The target is a lipocalin-like domain-containing protein from Flavobacterium, or possibly one domain of it. Its binding site spans several β-strands and their loops, mixing nonpolar side chains with acidic ones.

Target sequence: MKKFKFLAMAIIASVAFSCSSDSDSGPAPTIVGKWNLSKTVSTVAGATDTQPYTDNEVGCDKDYVEFVTGGTLKNIVFFKNAQSICTEDAGEQGTWTQANNALNITGGEFEGTYQVAKLSNSELRITASSTVGGAPVTVTYYFNKAS

Starting design, a helical minibinder of 94 residues: QTEVQRLLRYLRAFRIFAEIYKFLARLLDERDDDDDDDNEILRRAIKRLRRIIDRAFEIIDKFLKRNFGDSSYPFRRIKRKLEHLFDRLERLLR

Modelled complex:
Amino acid sequence: MKKFKFLAMAIIASVAFSCSSDSDSGPAPTIVGKWNLSKTVSTVAGATDTQPYTDNEVGCDKDYVEFVTGGTLKNIVFFKNAQSICTEDAGEQGTWTQANNALNITGGEFEGTYQVAKLSNSELRITASSTVGGAPVTVTYYFNKAS
Amino acid sequence: QTEVQRLLRYLRAFRIFAEIYKFLARLLDERDDDDDDDNEILRRAIKRLRRIIDRAFEIIDKFLKRNFGDSSYPFRRIKRKLEHLFDRLERLLR
Repeated sequence: MKKFKFLAMAIIASVAFSCSSDSDSGPAPTIVGKWNLSKTVSTVAGATDTQPYTDNEVGCDKDYVEFVTGGTLKNIVFFKNAQSICTEDAGEQGTWTQANNALNITGGEFEGTYQVAKLSNSELRITASSTVGGAPVTVTYYFNKAS
Repeated sequence: QTEVQRLLRYLRAFRIFAEIYKFLARLLDERDDDDDDDNEILRRAIKRLRRIIDRAFEIIDKFLKRNFGDSSYPFRRIKRKLEHLFDRLERLLR
């Protein structure tokens, strides 16, 4: 019985806030641009797993995704080659579409259907929801705006 | 046991892959300090580790795809970064 109460709370907590709470000052934030993954937070039957992103190559630029105007999604990582030179791996390019808070990504490492849970000039959160063995599961990716 | 317990174990595997990434990066730094270890034994160990990780990745990736539909976890990013380190190690140790 107590498991279902936790699942309901997790589902409610993972429901994206509408971005319609925009202030009247300044332009609305946009998903377009470069974003650095900072952590992944999963909820599984009321339990939470948080995984910091610790895979940025020391001495190189931070890995990023870029939502490009027109629907391209870039999935960029940096690595040091055999000569210890920072090198870009562009990865598999994807496509994205957005309607209100519904975000769909086709192709690449972030392929899936998401709700935009948070969007500001400095932060993006996107949440995928599913079920595993009849239990609700959410995965939320936390991004910081890249400089 | 349950599919939930399998998912929780696989989420922990992302953490294990990140630790392996950090270990291999550190190994490359120590190698650059003119260490003259037996490269053949280390090269074989690195290739075996690479195959174990490839097998684990395939199992976890298939499970996640089946349970999330079109969604995928970005642990393919960790796999891409591991592949770069493995490539660099295998060239250095040849």

All structures and outcomes here come from computation, not experiment. Each candidate changes binder residues in the baseline, the best design up to that point.

## Positions 18 and 73

What do Ala18→Ser and Tyr73→Phe do to complex formation?

They are predicted to favour it, and this candidate becomes the baseline. In helix 1, Ala18 only grazes target Asp55, whereas serine hydrogen-bonds to it. In helix 3, phenylalanine keeps tyrosine's contact with target Val139, a nonpolar partner that needs no hydroxyl. Binder Asp29 also gains a salt bridge to target Lys80. Either change could be responsible.

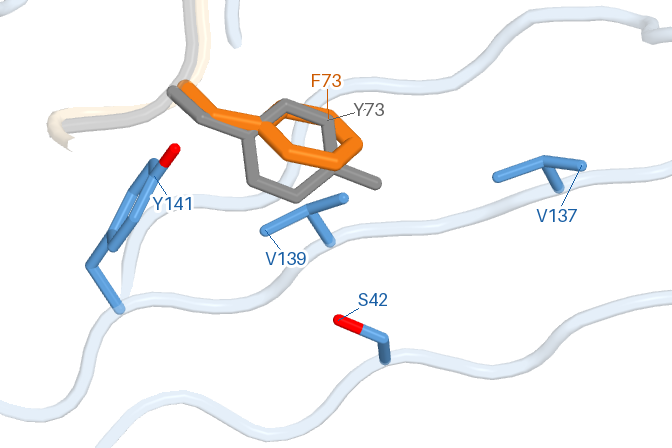
Tyr73→Phe near target Val137, Val139 and Tyr141, with the old side chain gray, the new one orange and target residues blue. Throughout, dashed lines are the polar contacts of just the one model drawn; the text follows the consensus of the predictions, so the two can differ.

## Positions 14 and 80

Does the candidate with Phe14→His and Arg80→His bind better than the baseline?

No, it is predicted to bind far worse. Binder Arg80, in helix 3, forms salt bridges with target Asp89 and Glu109 and hydrogen-bonds to the backbone of Asn75 and Asp89. Histidine, shorter and mostly neutral, hydrogen-bonds to the acids but loses the salt bridges and backbone bonds. That probably outweighs His14's closer contact with target Gln51.

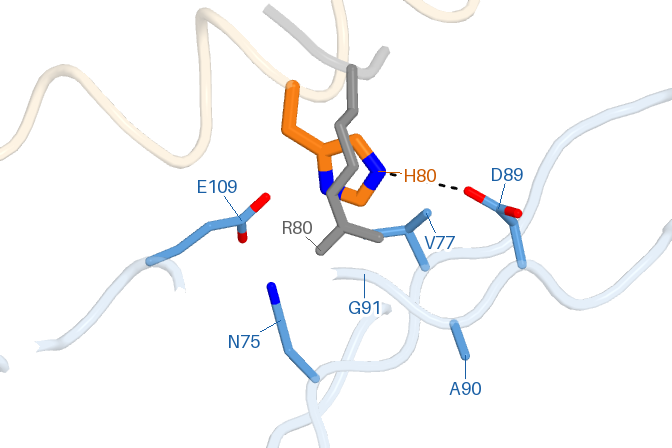
Arg80→His among target Asn75, Val77, Asp89 and Glu109.

## Positions 72, 73 and 76

With Ser72→Ala, Phe73→Leu and Arg76→Met, is the result better, worse or a tie?

Far worse, by prediction. Ala72 keeps a backbone bond to target Glu111 but loses serine's hydrogen bonds to Glu109 and Tyr141. Leu73 still meets target Val139, and Met76 still meets Glu109, though without a complementary charge. The lost polar interactions may explain the drop.

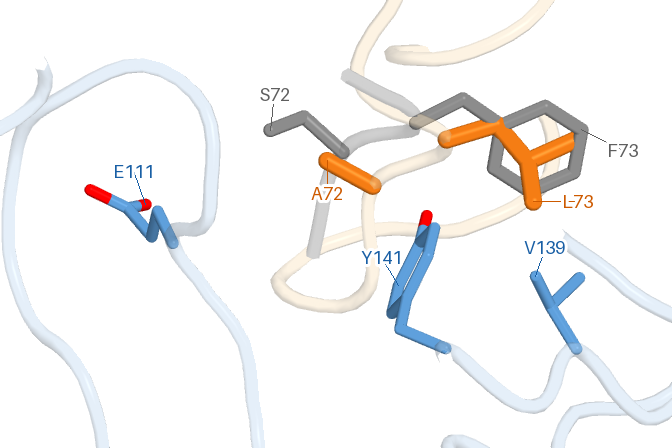
Ser72→Ala and Phe73→Leu near target Glu111, Val139 and Tyr141, with the old binder laid onto the new pose.

## Positions 3 and 71

How do Glu3→Lys and Ser71→Tyr affect complex formation?

They are predicted to leave it about the same, so the baseline stays. Lys3 loosens glutamate's contact with target Gly133, while Tyr71 rests against target Ala128, where serine only brushed Glu111 to Thr113. Small gains and losses may cancel.

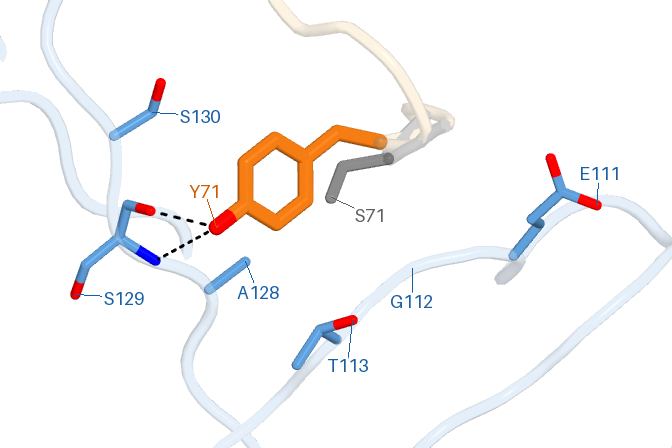
Ser71→Tyr near target Glu111, Thr113 and Ala128.

## Positions 3 and 14

Would Glu3→Gly with Phe14→Leu make a better binder?

No, binding is predicted to be worse. Gly3 gives up the contact with target Gly133, and Leu14 is as marginal against target Gln51 as phenylalanine. The contacts explain little, though glycine may destabilize the start of helix 1.

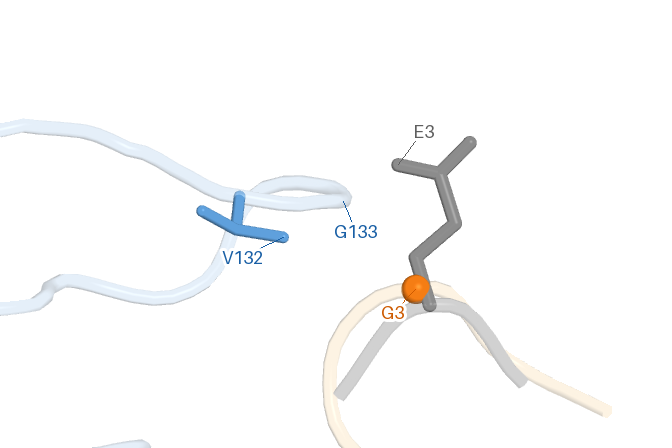
Glu3→Gly beside target Val132 and Gly133.

## Positions 71 and 80

Where do Ser71→Thr and Arg80→Leu land: better, worse or level?

Far worse, in the prediction. Thr71 remains at the fringe of the interface, like serine. Leu80 keeps contact with target Val77 but cannot pair with Asp89 or Glu109. A hydrocarbon side chain seems a poor match for this acidic patch.

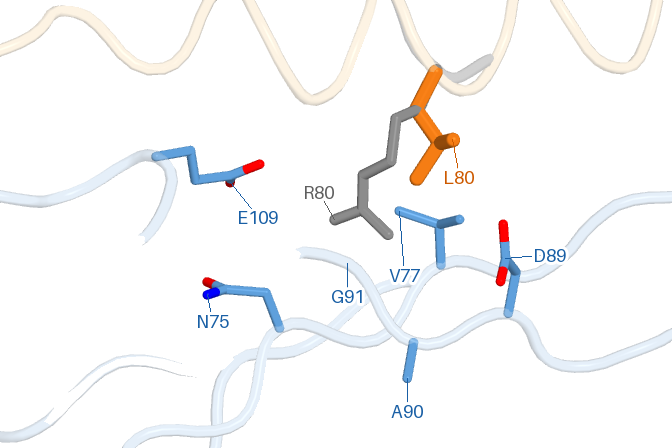
Arg80→Leu among target Val77, Asp89 and Glu109.

## Positions 3, 80 and 84

What follows for complex formation from Glu3→Gln, Arg80→His and His84→Tyr?

It is predicted to be strongly disfavoured, and the binder cannot be placed reliably. In the baseline, binder His84 lies against target Phe79 and hydrogen-bonds to Asp89, which Arg80 also holds. Disturbing both partners of that acid is a plausible cause.

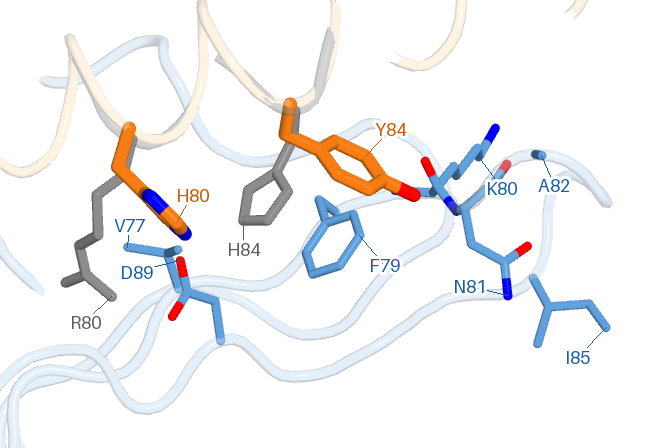
Arg80→His and His84→Tyr near target Val77, Phe79 and Asp89, with the variant laid onto the earlier pose.

## Positions 7, 29 and 80

Do Leu7→Val, Asp29→Gly and Arg80→Ser improve binding?

No, predicted binding is far worse, with no dependable placement. Valine shortens a side chain that meets target Val44 and Val137, glycine removes the charge paired with target Lys80, and serine cannot match arginine's reach or charge. All could contribute.

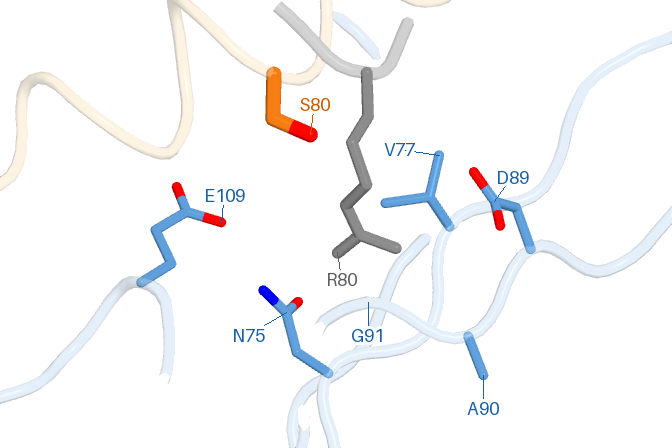
Arg80→Ser among target Asn75, Asp89 and Glu109.

## Positions 63, 68 and 88

Is the candidate with Phe63→Asn, Phe68→Leu and Arg88→Leu better, worse or tied?

It is predicted to be far worse, and its position on the target is uncertain. Binder Phe68, in a loop, covers target Ser130, Val132 and Val137, a surface leucine may fill less well. Leu88 cannot make arginine's hydrogen bond to target Ser84. Binder Phe63 hardly meets the target but might support the fold.

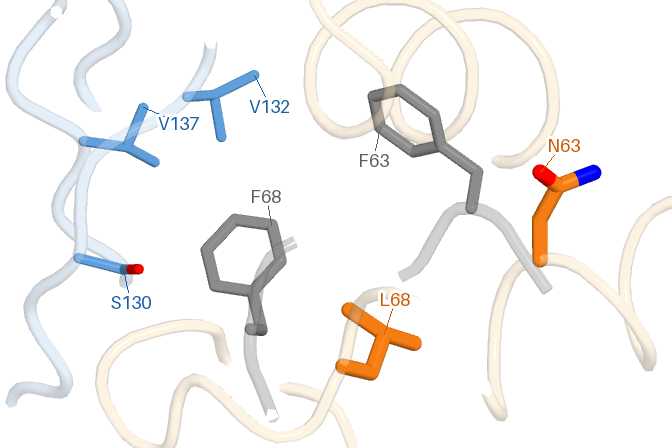
Phe68→Leu and Phe63→Asn near target Ser130, Val132 and Val137, with the variant laid onto the earlier pose.

## Positions 70 and 77

How does complex formation respond to Asp70→Asn and Arg77→Lys?

It is predicted to be disfavoured. Asn70 removes a like-charge pairing with target Glu111, which ought to help. Lys77 keeps arginine's contacts with target Tyr53, Val77 and Asn75, but loses Asp63 and trades a backbone hydrogen bond to Tyr64 for one to Ile76. Arginine's broad, flat tip may fit better, so charge alone seems insufficient.

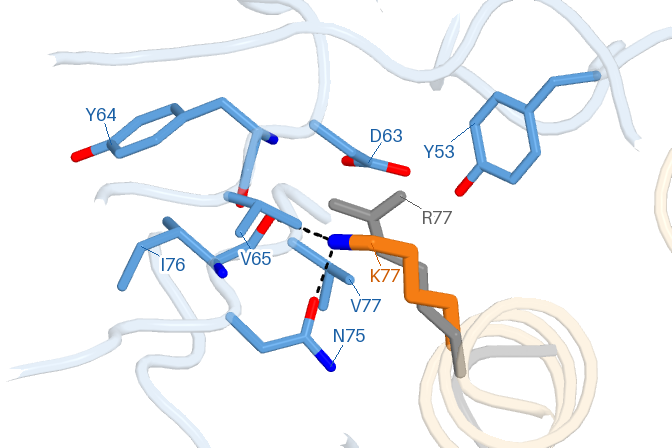
Arg77→Lys among target Tyr53, Asp63, Tyr64, Asn75 and Ile76.

## Positions 4 and 88

Do Val4→Ala and Arg88→Phe give a stronger binder?

No, a far weaker one is predicted, without a trustworthy binding arrangement. Val4 only skims target Val44 and Val132, while Arg88 hydrogen-bonds to target Ser84, as phenylalanine cannot. These modest contacts do not readily explain so large a drop.

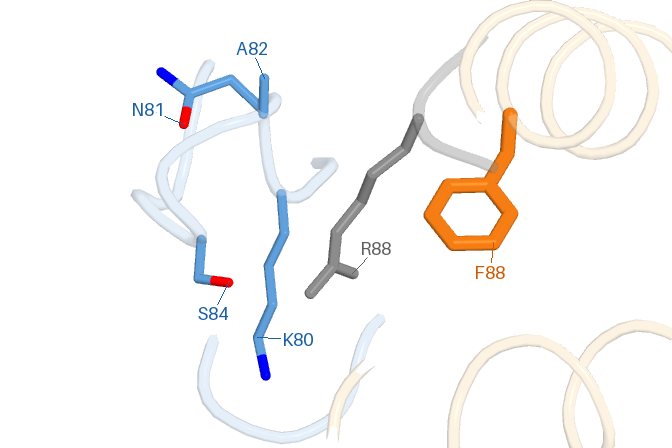
Arg88→Phe near target Lys80, Asn81 and Ser84, with the variant laid onto the earlier pose.

## Positions 77 and 88

Better, worse or a tie for Arg77→Gln with Arg88→His?

The prediction is far worse. The binder shifts, and neither new residue keeps a lasting contact. Arg77's hold on target Tyr53, Tyr64 and Asn75 is gone, as is Arg88's bond to target Ser84. The shorter, less positive side chains may fail to anchor helix 3.

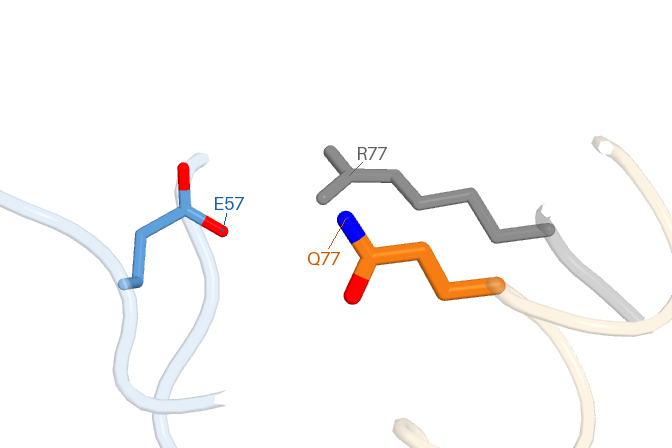
Arg77→Gln with target Glu57, the old binder laid onto the new pose.

## Positions 22 and 77

What effect do Lys22→Pro and Arg77→Met have on complex formation?

They are predicted to disfavour it strongly. Pro22 loses lysine's hydrogen bond to target Thr54 and may distort helix 1, where Ser18 also lets go of target Asp55. Met77 lies against target Asn75 and Phe110 without arginine's hydrogen bonds. Either could be costly.

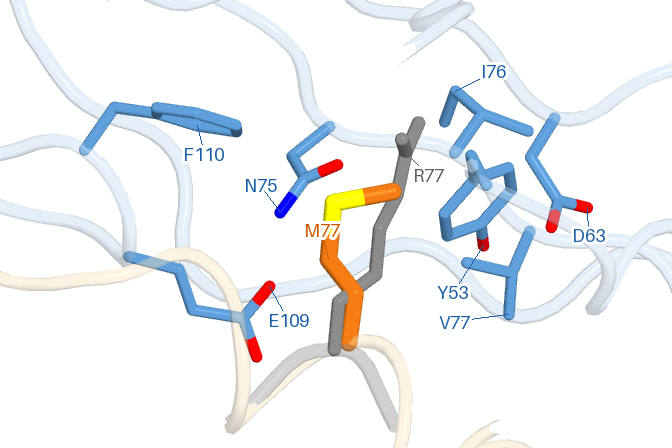
Arg77→Met among target Tyr53, Asn75 and Phe110.

## Positions 3, 21 and 71

Do Glu3→Gln, Tyr21→Phe and Ser71→Phe beat the baseline?

Yes, binding is predicted to be better, and this becomes the baseline. Phe71 settles against target Val139, providing nonpolar contact that serine lacks. Gln3 no longer holds target Gly133, and Phe21 gives up tyrosine's contacts with target Asp55 and Glu57. Helix 1 also resettles, with Val4 meeting target Val132 and Val137 as Leu7 leaves Val44 and Val137. The new ring may help, but its effect is not isolated.

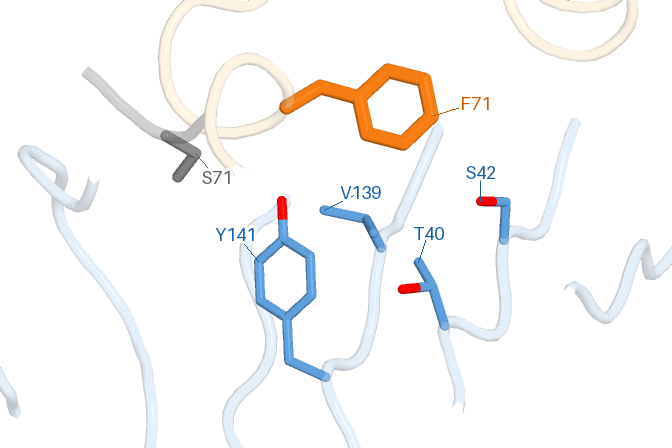
Ser71→Phe near target Ser42, Val139 and Tyr141, with the old binder laid onto the new pose.

## Positions 77, 80 and 81

Are Arg77→Ile, Arg80→Thr and Lys81→Arg together better, worse or even?

Far worse, as modelled, with no reliable fit to the target. Isoleucine and threonine are short and uncharged, unlikely to reproduce the arginines' polar network. Arg81 retains the charge that lysine pairs with target Asp63, but that apparently cannot compensate.

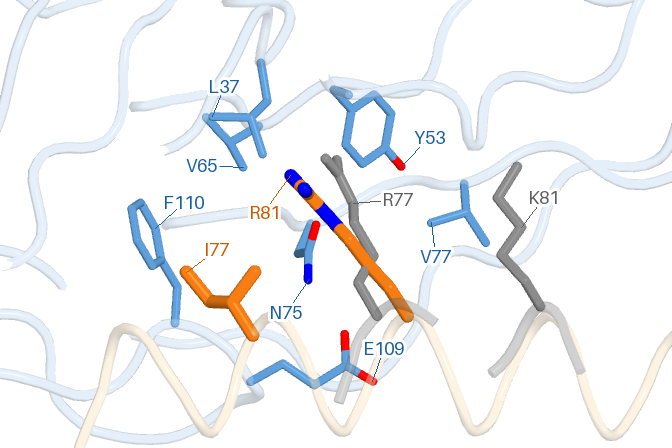
Arg77→Ile and Lys81→Arg near target Tyr53, Asn75 and Val77, with the variant laid onto the earlier pose.

## Positions 29, 78 and 80

What do Asp29→Ser, Ile78→Asn and Arg80→Leu mean for complex formation?

It is predicted to be heavily disfavoured, and the binder's placement is unresolved. In the baseline, Asp29 hydrogen-bonds to target Ser84 and Ile78 rests against target Asp55. Both may matter, but losing Arg80's salt bridges is the likeliest cause, given the earlier pattern.

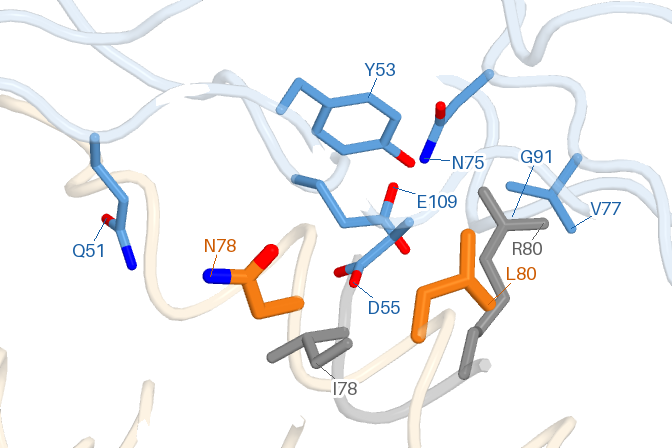
Arg80→Leu and Ile78→Asn near target Asp55, Val77 and Glu109.

## What the target wants

The best design carries Glu3→Gln, Ala18→Ser, Tyr21→Phe, Ser71→Phe and Tyr73→Phe. It is predicted to bind far better than the start, with a confidently modelled interface.

Final sequence: QTQVQRLLRYLRAFRIFSEIFKFLARLLDERDDDDDDDNEILRRAIKRLRRIIDRAFEIIDKFLKRNFGDFSFPFRRIKRKLEHLFDRLERLLR

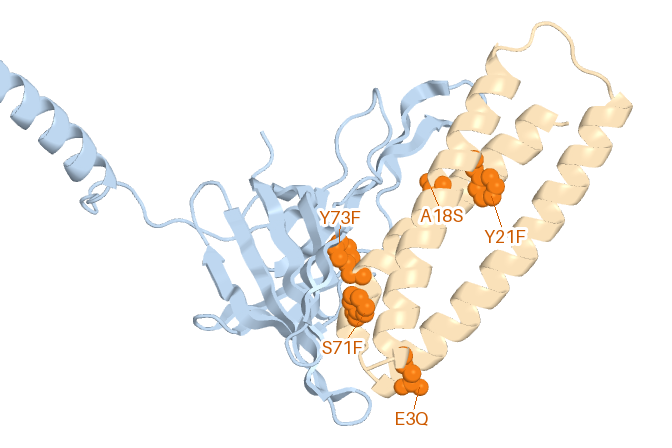
The final complex, with the target pale blue, the binder pale orange and side chains that differ from the start as orange spheres.

The predictions favour long, basic side chains along binder helix 3. Arg80 pairs with target Asp89 and Glu109, Arg77 lies against Tyr53 and hydrogen-bonds to Tyr64 and Asn75, and Lys81 pairs with Asp63. Binder His84 and Arg88 extend this face to target Phe79, Asn81 and Ser84.

They also favour nonpolar contact nearby: binder Phe68 and Phe71 at target Val139, Phe73 at Val65, Phe110 and Tyr141, and Val4 at Val44, Val132 and Val137. In helix 1, Arg12 and Arg15 meet target Asp49 and Asp55, though neither position is varied.

The predictions argue against replacing Arg77, Arg80 or Arg88, even with lysine at 77, and give weaker grounds for avoiding glycine or proline in helix 1. Because every candidate combines changes, these preferences remain inferences.